Nanobody substitutions at the surface of NrdI

The surface this nanobody covers is a patch of helices and connecting loops, next to the start of the target's chain. The target is NrdI from Bacteroidota, a flavoprotein involved in the assembly of class Ib ribonucleoside-diphosphate reductase.

Target sequence: MQNWIYYDSKTGNVDRFVHKLEAKTGWTIRRINEDLAISEPGHLITFTTGKGEVPIVTDRFMQQNHAFIRTVSASGNKNWGQNYGRAADRVAALYKLPLLFKFELSGSMLDVQQYIDKIIEYHEYYEHQESNDYQKMDIA

Starting nanobody: QVQLQESGGGLVQAGGSLRLSCVASGRTSSIYNRVWFRQAPGKERKFVAAIRDDIISYAESVKGRFTISRDNAKNTVHLQMNSLKPEDTAVYYCHSSLRFTPNAYWGKGTQVTVSS

Folding the sequences together gives this model.
Amino acid sequence: MQNWIYYDSKTGNVDRFVHKLEAKTGWTIRRINEDLAISEPGHLITFTTGKGEVPIVTDRFMQQNHAFIRTVSASGNKNWGQNYGRAADRVAALYKLPLLFKFELSGSMLDVQQYIDKIIEYHEYYEHQESNDYQKMDIA
Amino acid sequence: QVQLQESGGGLVQAGGSLRLSCVASGRTSSIYNRVWFRQAPGKERKFVAAIRDDIISYAESVKGRFTISRDNAKNTVHLQMNSLKPEDTAVYYCHSSLRFTPNAYWGKGTQVTVSS
Repeated sequence: MQNWIYYDSKTGNVDRFVHKLEAKTGWTIRRINEDLAISEPGHLITFTTGKGEVPIVTDRFMQQNHAFIRTVSASGNKNWGQNYGRAADRVAALYKLPLLFKFELSGSMLDVQQYIDKIIEYHEYYEHQESNDYQKMDIA
Repeated sequence: QVQLQESGGGLVQAGGSLRLSCVASGRTSSIYNRVWFRQAPGKERKFVAAIRDDIISYAESVKGRFTISRDNAKNTVHLQMNSLKPEDTAVYYCHSSLRFTPNAYWGKGTQVTVSS
């Protein structure tokens, strides 16, 4: 299955993560900007600022494109405690989207594999639930 | 599968209004979003407006002039277009994607022409 991965990156952490992801899957990665309008469904990976805020580019992108985004994930720094990956929590709450995954910095190859597994599980789970209740989808 | 059909396009003078409709049929229960795009000749399709659940968004170029709304009983979304400008001239497409897969569906489009 072809997947679109839209991402925001400031210091290169998310960029390095998604390039490892692309190399392993052949999925399409796309770095976002404030003016990007999309039409292909996909998944968002962003990063968290030091204050746990949503990056400006991510915020602008999601205001325009949330209707095409299926899940939200973020890079973070565990040294920030409750702010670790908090941008993903904020985006997920604001747009009522599933929070899929958080990883530290650029992520290990284990993190990349875990992300892949969760994306695959997301699509398999929702296909299985198609005849039931779409409004209360649960990503296990 | 889902079929989408637009209606309501036409010719209108600048400053005028039009109301577009898009009816969905088929397996509509798996629809994730209801989206309007437009495409001028020789240009890329551009996002106009969307509804997903109770969250609505608009392109900056149409905010305050266009209103998207939904009639779930008729599986229909509407685009109310006010204060139309010549640059709004385009084929308007409705678009929906499914919750589970990258499957997406497009209507055949309806022409909107705004004369100066």

All structures and effects on binding here are computed, not measured. Numbering is sequential along each chain, not by an antibody scheme. Each step makes substitutions in the template, the best nanobody so far, and is compared with it. In every contact, the nanobody's residue is named first.

Step 1. Problem: Asn33 in CDR1 rests against target Ala67 and hydrogen-bonds to its backbone. What does N33P do? Solution: The modelled interface deteriorates sharply, and the template stays. The nanobody can no longer be placed with confidence. Proline cannot donate a hydrogen bond and restricts the backbone, either of which may unsettle this loop.

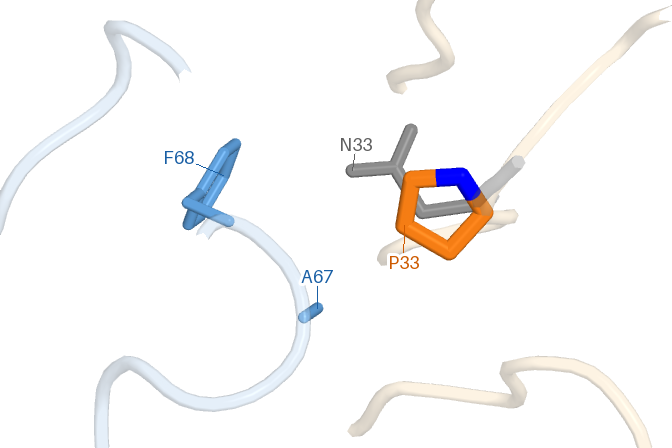
N33P is shown near target Ala67 and Phe68, with the old side chain gray, the new one orange and the target's residues blue. Here and below, any dashes link polar atoms that lie close in one sampled model; some don't hold up in repeat predictions, and the text doesn't count them.

Step 2. Problem: Val35 in CDR1 packs against target Phe68, and Ile56 in CDR2 grazes His66. Phe100 in CDR3 hydrogen-bonds through its backbone to target His123 and lies against Tyr126, Glu127 and Glu130. How does V35F+I56S+F100Y fare? Solution: Predicted binding is greatly reduced, so the template is kept. No reliable arrangement emerges. A ring at position 35 might crowd Phe68, but the three effects cannot be separated.

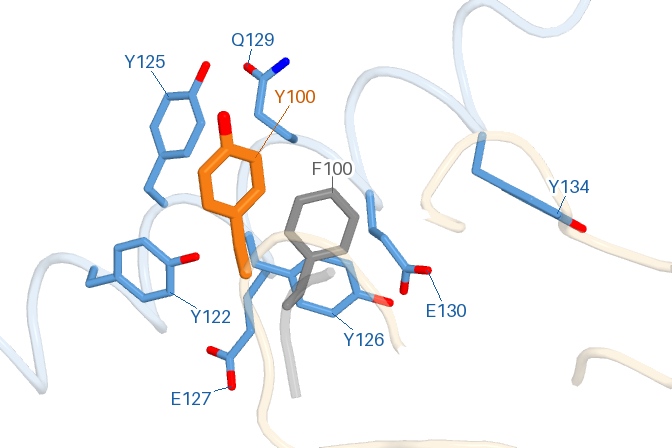
F100Y is shown with target residues including Tyr126, Glu127 and Glu130.

Step 3. Problem: Ala104 in CDR3 has no lasting contact with the target. What follows from A104Q? Solution: Predicted binding is essentially unchanged, and the substitution is not kept. Gln104 hydrogen-bonds to target Glu40 and touches Pro41, while Phe100 loses contact with target Glu127. The gain and loss may cancel, or an exposed hydrogen bond may offer little over one to water.

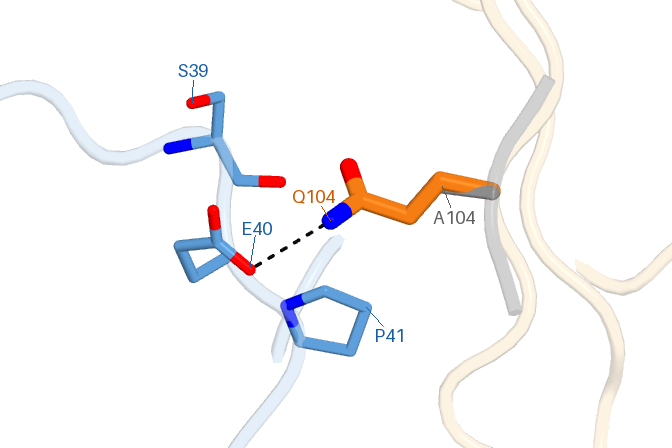
A104Q is shown beside target Ser39, Glu40 and Pro41.

Step 4. Problem: In CDR2, Arg52 hydrogen-bonds to the backbone of target His66 and Tyr95 and lies against His66, Ala67 and Leu97, while Ser57 hydrogen-bonds to His66. Thr101 in CDR3 only brushes target Arg70 and Glu127. What is expected of R52P+S57N+T101S? Solution: The set is predicted to weaken binding severely and is discarded. The complex has no dependable pose. Losing arginine's reach and hydrogen-bond donors is a plausible cause, though it is not tested alone.

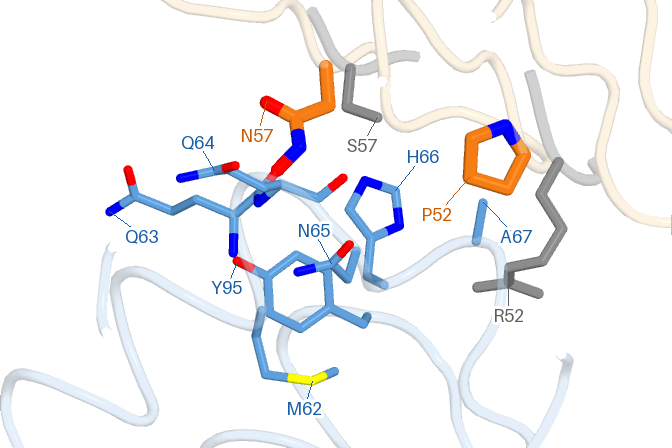
R52P and S57N are shown with target residues including Gln64, His66, Ala67 and Tyr95.

Step 5. Problem: In CDR1, Ser29 grazes target Tyr134, and Tyr32 packs against Arg70 and hydrogen-bonds to the backbone of Ile69. Ser57 bonds to target His66. Where does S29T+Y32F+S57Y lead? Solution: The modelled interface holds about level, and the template stands. Thr29 brushes target Glu130, and Phe32 stays on Arg70 but lacks the hydroxyl to bond to Ile69. Tyr57 lies against target His66 and Tyr95 and bonds to the latter's backbone. The nanobody shifts, moving Val35 from target Phe68 to Ala67, so new contacts may simply offset lost ones.

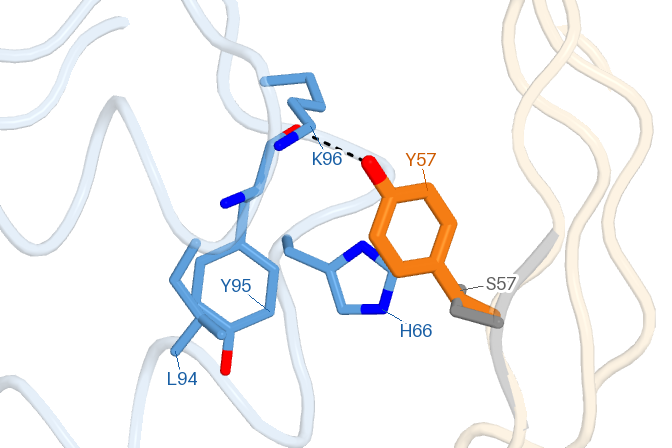
S57Y is shown near target His66, Leu94, Tyr95 and Lys96, with the old binder laid onto the new pose.

Step 6. Problem: Target Arg70 is contacted by the ring of Tyr32, which also bonds to Ile69, and hydrogen-bonded in CDR3 by Ser97 and the backbone of Leu98. What happens with Y32F+S97E+L98S? Solution: The combination is predicted to be very harmful and is dropped. No trustworthy pose is found. Glutamate might seem a natural partner for arginine, but altering all these neighbours of Arg70 together may disrupt the fit around it.

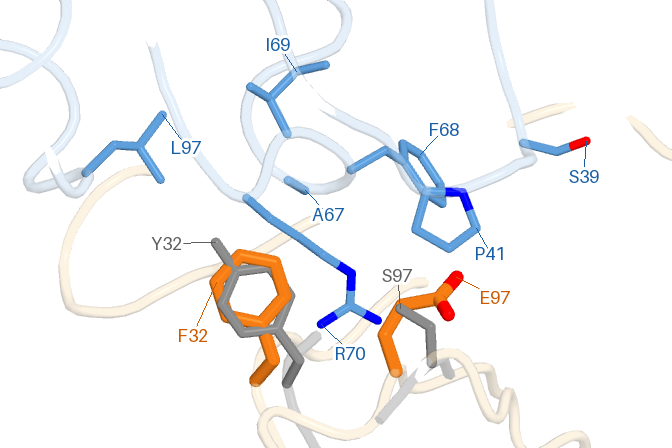
Y32F and S97E are shown with target residues including Phe68, Ile69 and Arg70.

Step 7. Problem: Tyr32 contacts target Ile69 and Arg70, Arg99 in CDR3 skims Arg70 and Tyr122, and Phe100 meets His123, Tyr126, Glu127 and Glu130. What does Y32D+R99F+F100Y bring? Solution: Predicted binding is reduced, leaving the template in place. Tyr100 keeps the phenylalanine's contacts, and the backbone of Phe99 bonds to target Tyr122, but Asp32 holds nothing steadily. Losing the ring at position 32 is a likely contributor, although no substitution is isolated.

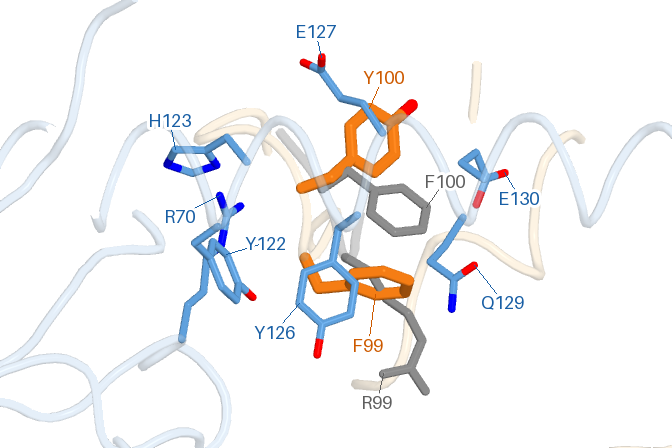
F100Y and R99F are shown with target residues including Arg70, Tyr122, His123 and Tyr126.

Step 8. Problem: Leu98 hydrogen-bonds to target Arg70 through its backbone. What is the effect of L98G? Solution: The modelled interface deteriorates, and leucine stays. Gly98 keeps the bond, but the pose shifts, separating Tyr32 from target Ile69, Val35 from Phe68 and framework Phe37 from Ser39. Leucine's side chain may support the shape of CDR3 in a way glycine cannot.

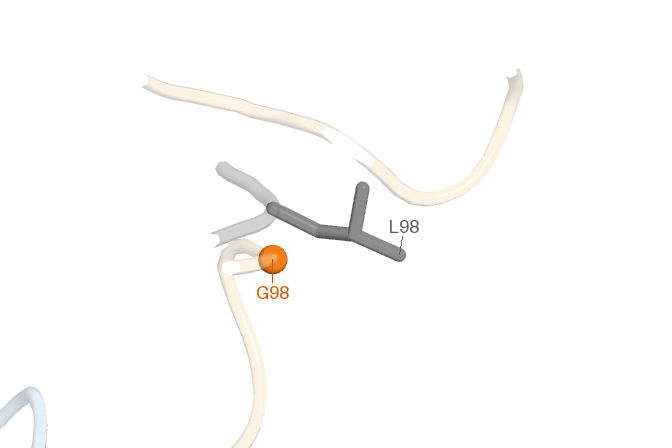
L98G is shown with no target residue close enough to be drawn.

Step 9. Problem: Ile56 grazes target His66, Phe100 bonds to His123 and lies along Tyr126, Glu127 and Glu130, and Pro102 in CDR3 touches Met1. How does I56T+F100N+P102F compare? Solution: Predicted binding is improved, and this becomes the template. The backbone of Thr56 bonds to target His66, Asn100 keeps the old contacts except Glu130, and Phe102 packs against Gln2 and Pro41. Elsewhere, Ser29 gains a bond to target Asp133 and Arg99 meets Tyr126, while Arg52 loses its bond to His66 and Asp54 its salt bridge to Lys96. The new ring may bury more surface, but the credit belongs to the set.

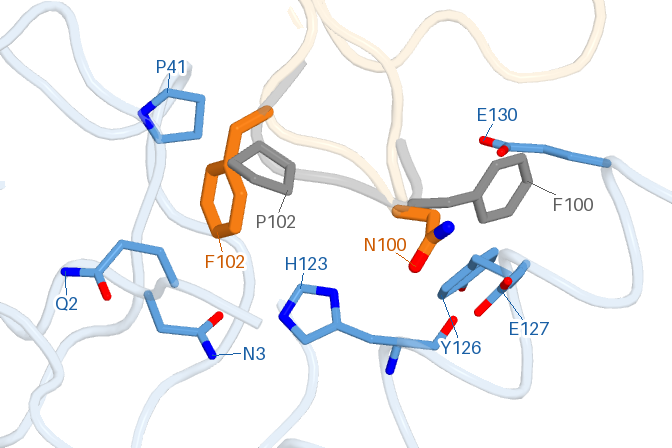
F100N and P102F are shown with target residues including Gln2, Pro41, His123 and Tyr126.

Step 10. Problem: In the new template, Asn33 still touches target Ala67 and bonds to its backbone. What does N33P do here? Solution: It is predicted to weaken binding greatly and is not kept. Pro33 rests on Ala67 without the hydrogen bond. Bonds also vanish from Tyr32 to target Ile69 and from the backbones of Leu98 and Arg99 to Arg70, suggesting that position 33 helps seat both CDR1 and CDR3.

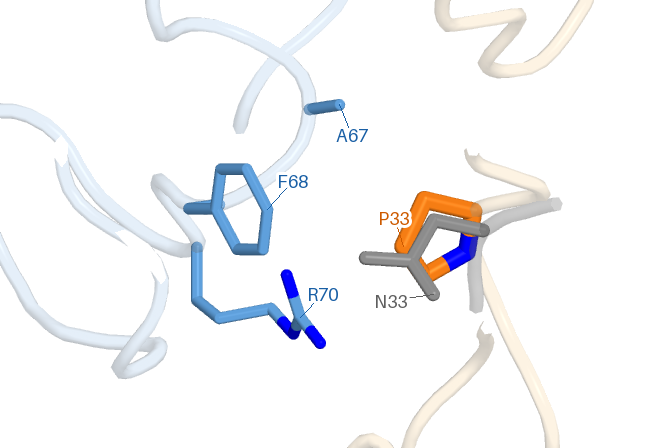
N33P is shown near target Ala67, Phe68 and Arg70.

Step 11. Problem: Asn103 in CDR3 makes no steady contact with the target. What comes of N103R? Solution: The substitution is predicted to be harmless but no help, so the template remains. Arg103 finds no partner either, which probably explains the indifference. Elsewhere, a backbone bond from Asn100 to target Glu130 appears, and the bond from Ser29 to Asp133 disappears.

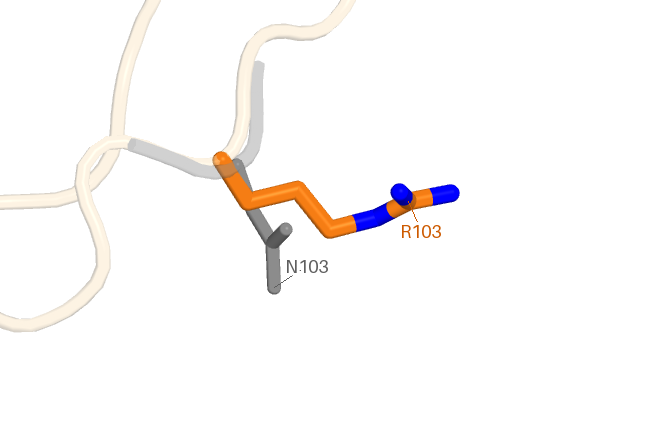
N103R is shown with no target residue near enough to appear.

Step 12. Problem: Ile55 in CDR2 packs against target His66, Tyr95 and Lys96, Ser97 bonds to Arg70, and Asn103 has no stable partner. What results from I55L+S97T+N103R? Solution: The modelled interface improves, and all three enter the template. Leu55 keeps Tyr95 and Lys96 but leaves His66, Thr97 keeps the bond to Arg70, and Arg103 remains free. Since N103R alone makes little difference, the gain probably involves Leu55, Thr97 or both, though the contacts do not explain it.

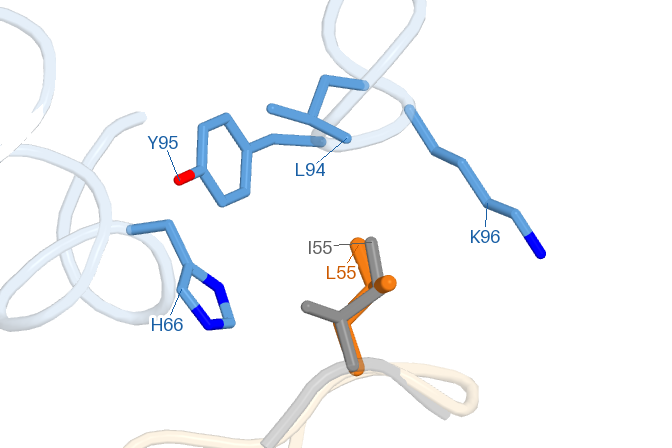
I55L is shown beside target His66, Leu94, Tyr95 and Lys96.

Step 13. Problem: Leu98 still bonds to target Arg70 through its backbone. How does L98D fare? Solution: Predicted binding is reduced, and the template keeps leucine. Asp98 makes the same bond, so the contacts offer no explanation. As with glycine, the loop may miss the support of a bulky nonpolar side chain.

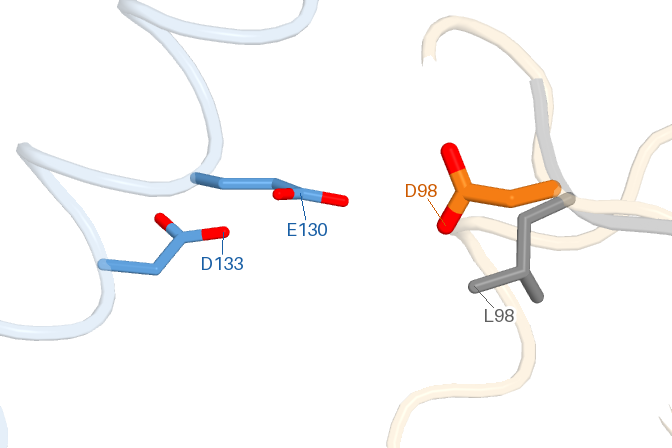
L98D is shown with target Glu130 and Asp133.

Step 14. Problem: Asn33 bonds to the backbone of target Ala67, the backbone of Thr56 bonds to His66, and Asn100 lies against Tyr126 and Glu127. What does N33P+T56I+N100Y do? Solution: The modelled interface deteriorates badly, and the set is rejected. Pro33 only skims target Ala67 and Arg70, Ile56 grazes His66, and Tyr100 touches Tyr126 with a backbone bond to His123. Tyr32 loses its bond to target Ile69, and Ser57 leaves Gln64. Given steps 1 and 10, proline could account for much of this.

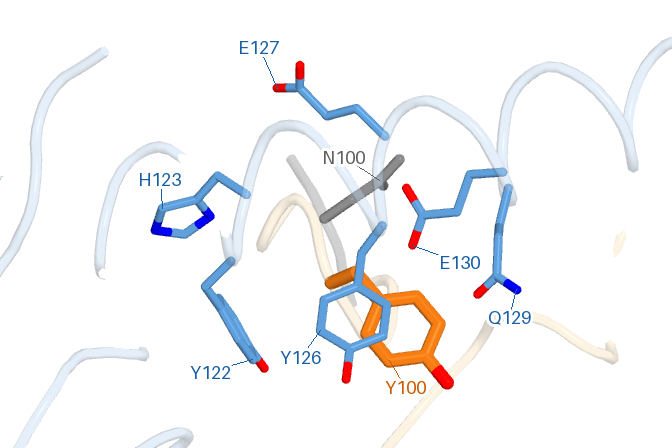
N100Y is shown with target residues including Tyr122, His123, Tyr126 and Glu127.

Step 15. Problem: Asn33 retains its bond to the backbone of target Ala67. What is the effect of N33P alone on this template? Solution: Once more it is predicted to be very harmful, and asparagine stays. Pro33 touches Ala67, but the bonds from Tyr32 to target Ile69 and from Leu98 and Arg99 to Arg70 are lost. New contacts, including a backbone bond from Tyr32 to Arg70, evidently do not compensate.

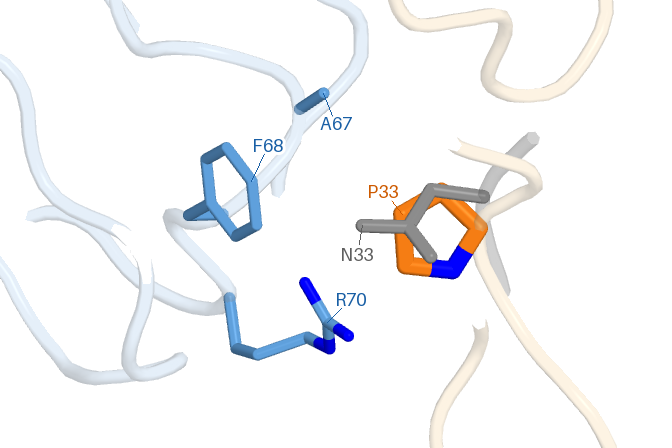
N33P is shown beside target Ala67, Phe68 and Arg70.

Step 16. Problem: In the current template, Asp54 in CDR2 again forms a salt bridge with target Lys96. What follows from D54G? Solution: The substitution is predicted to strengthen binding and joins the template. Gly54 has no steady contact, but neighbouring Asp53 now packs against Lys96 and bonds to it through its backbone. Glycine may let the turn settle closer, which could outweigh an exposed salt bridge.

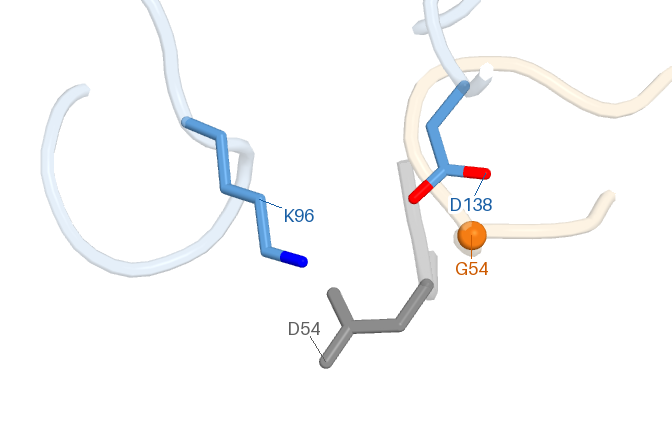
D54G is shown with target Lys96 and Asp138.

Step 17. Problem: Ser29 now has no lasting contact with the target. What does S29H change? Solution: Predicted binding is about the same, and serine is retained. His29 just reaches target Tyr134, and Asn33 regains its packing against Ala67. Position 29 probably lies too near the rim to matter much.

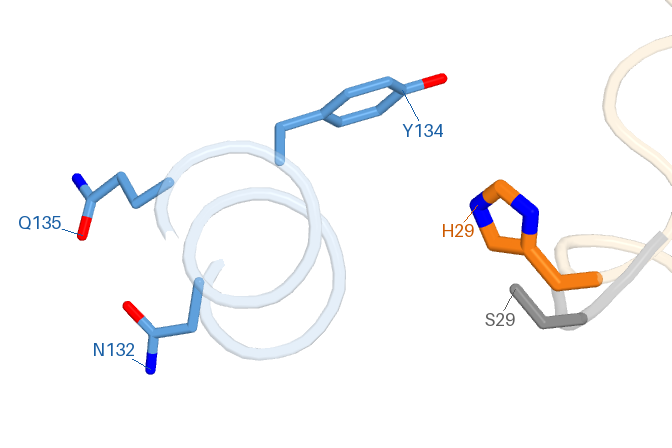
S29H is shown near target Asn132, Tyr134 and Gln135.

The best design is the template from step 16, carrying D54G+I55L+T56 in CDR2 only as the sum of steps 9, 12 and 16; in full, it differs from the start by D54G+I55L+I56T+S97T+F100N+P102F+N103R. Its interface is confidently modelled, and its predicted binding is greatly improved over the start.

Final nanobody: QVQLQESGGGLVQAGGSLRLSCVASGRTSSIYNRVWFRQAPGKERKFVAAIRDGLTSYAESVKGRFTISRDNAKNTVHLQMNSLKPEDTAVYYCHSTLRNTFRAYWGKGTQVTVSS

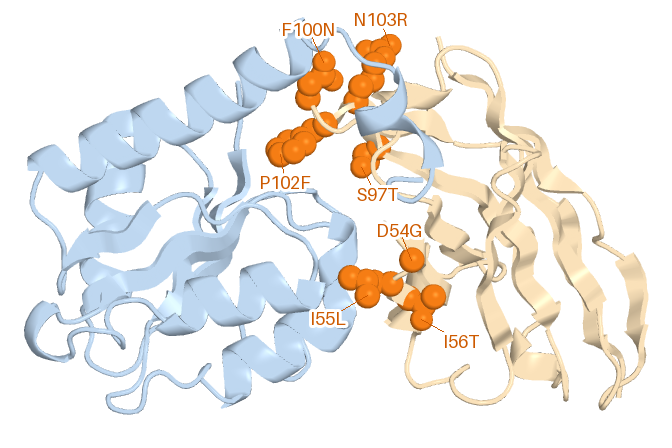
The final complex is shown with the target pale blue, the binder pale orange and the side chains that differ from the start as orange spheres.

What does this target want? The predictions favor a binder that pairs with the exposed backbone around target Ala67 and Ile69, using an amide at position 33 and a tyrosine at 32, and covers target Phe68 with nonpolar Val35, Phe37 and Phe47. At target Arg70, they favor a small hydroxyl side chain at position 97 and backbone bonds from 98 and 99, with leucine kept at 98.

In CDR2, the favored design has the long Arg52 reaching the backbone of target Tyr95, nonpolar Leu55 against Tyr95 and Lys96, and a glycine at 54 beside Asp53, which meets Lys96. Thr56 and Ser57 bond to target His66 and Gln64. In CDR3, Asn100 meets target His123 and Tyr126, and aromatic Phe102 sits against Met1, Pro41, Gly42, Arg70 and His123. Apart from glycine at 54, the retained substitutions improve the prediction only as tested in groups.

The predictions argue against proline at position 33 and glycine or aspartate at 98. Less certainly, since these come only in combinations, they disfavor aspartate at 32, phenylalanine at 35, proline at 52 and glutamate at 97. The substitutions tried at positions 29, 103 and 104 offer little predicted gain on their own.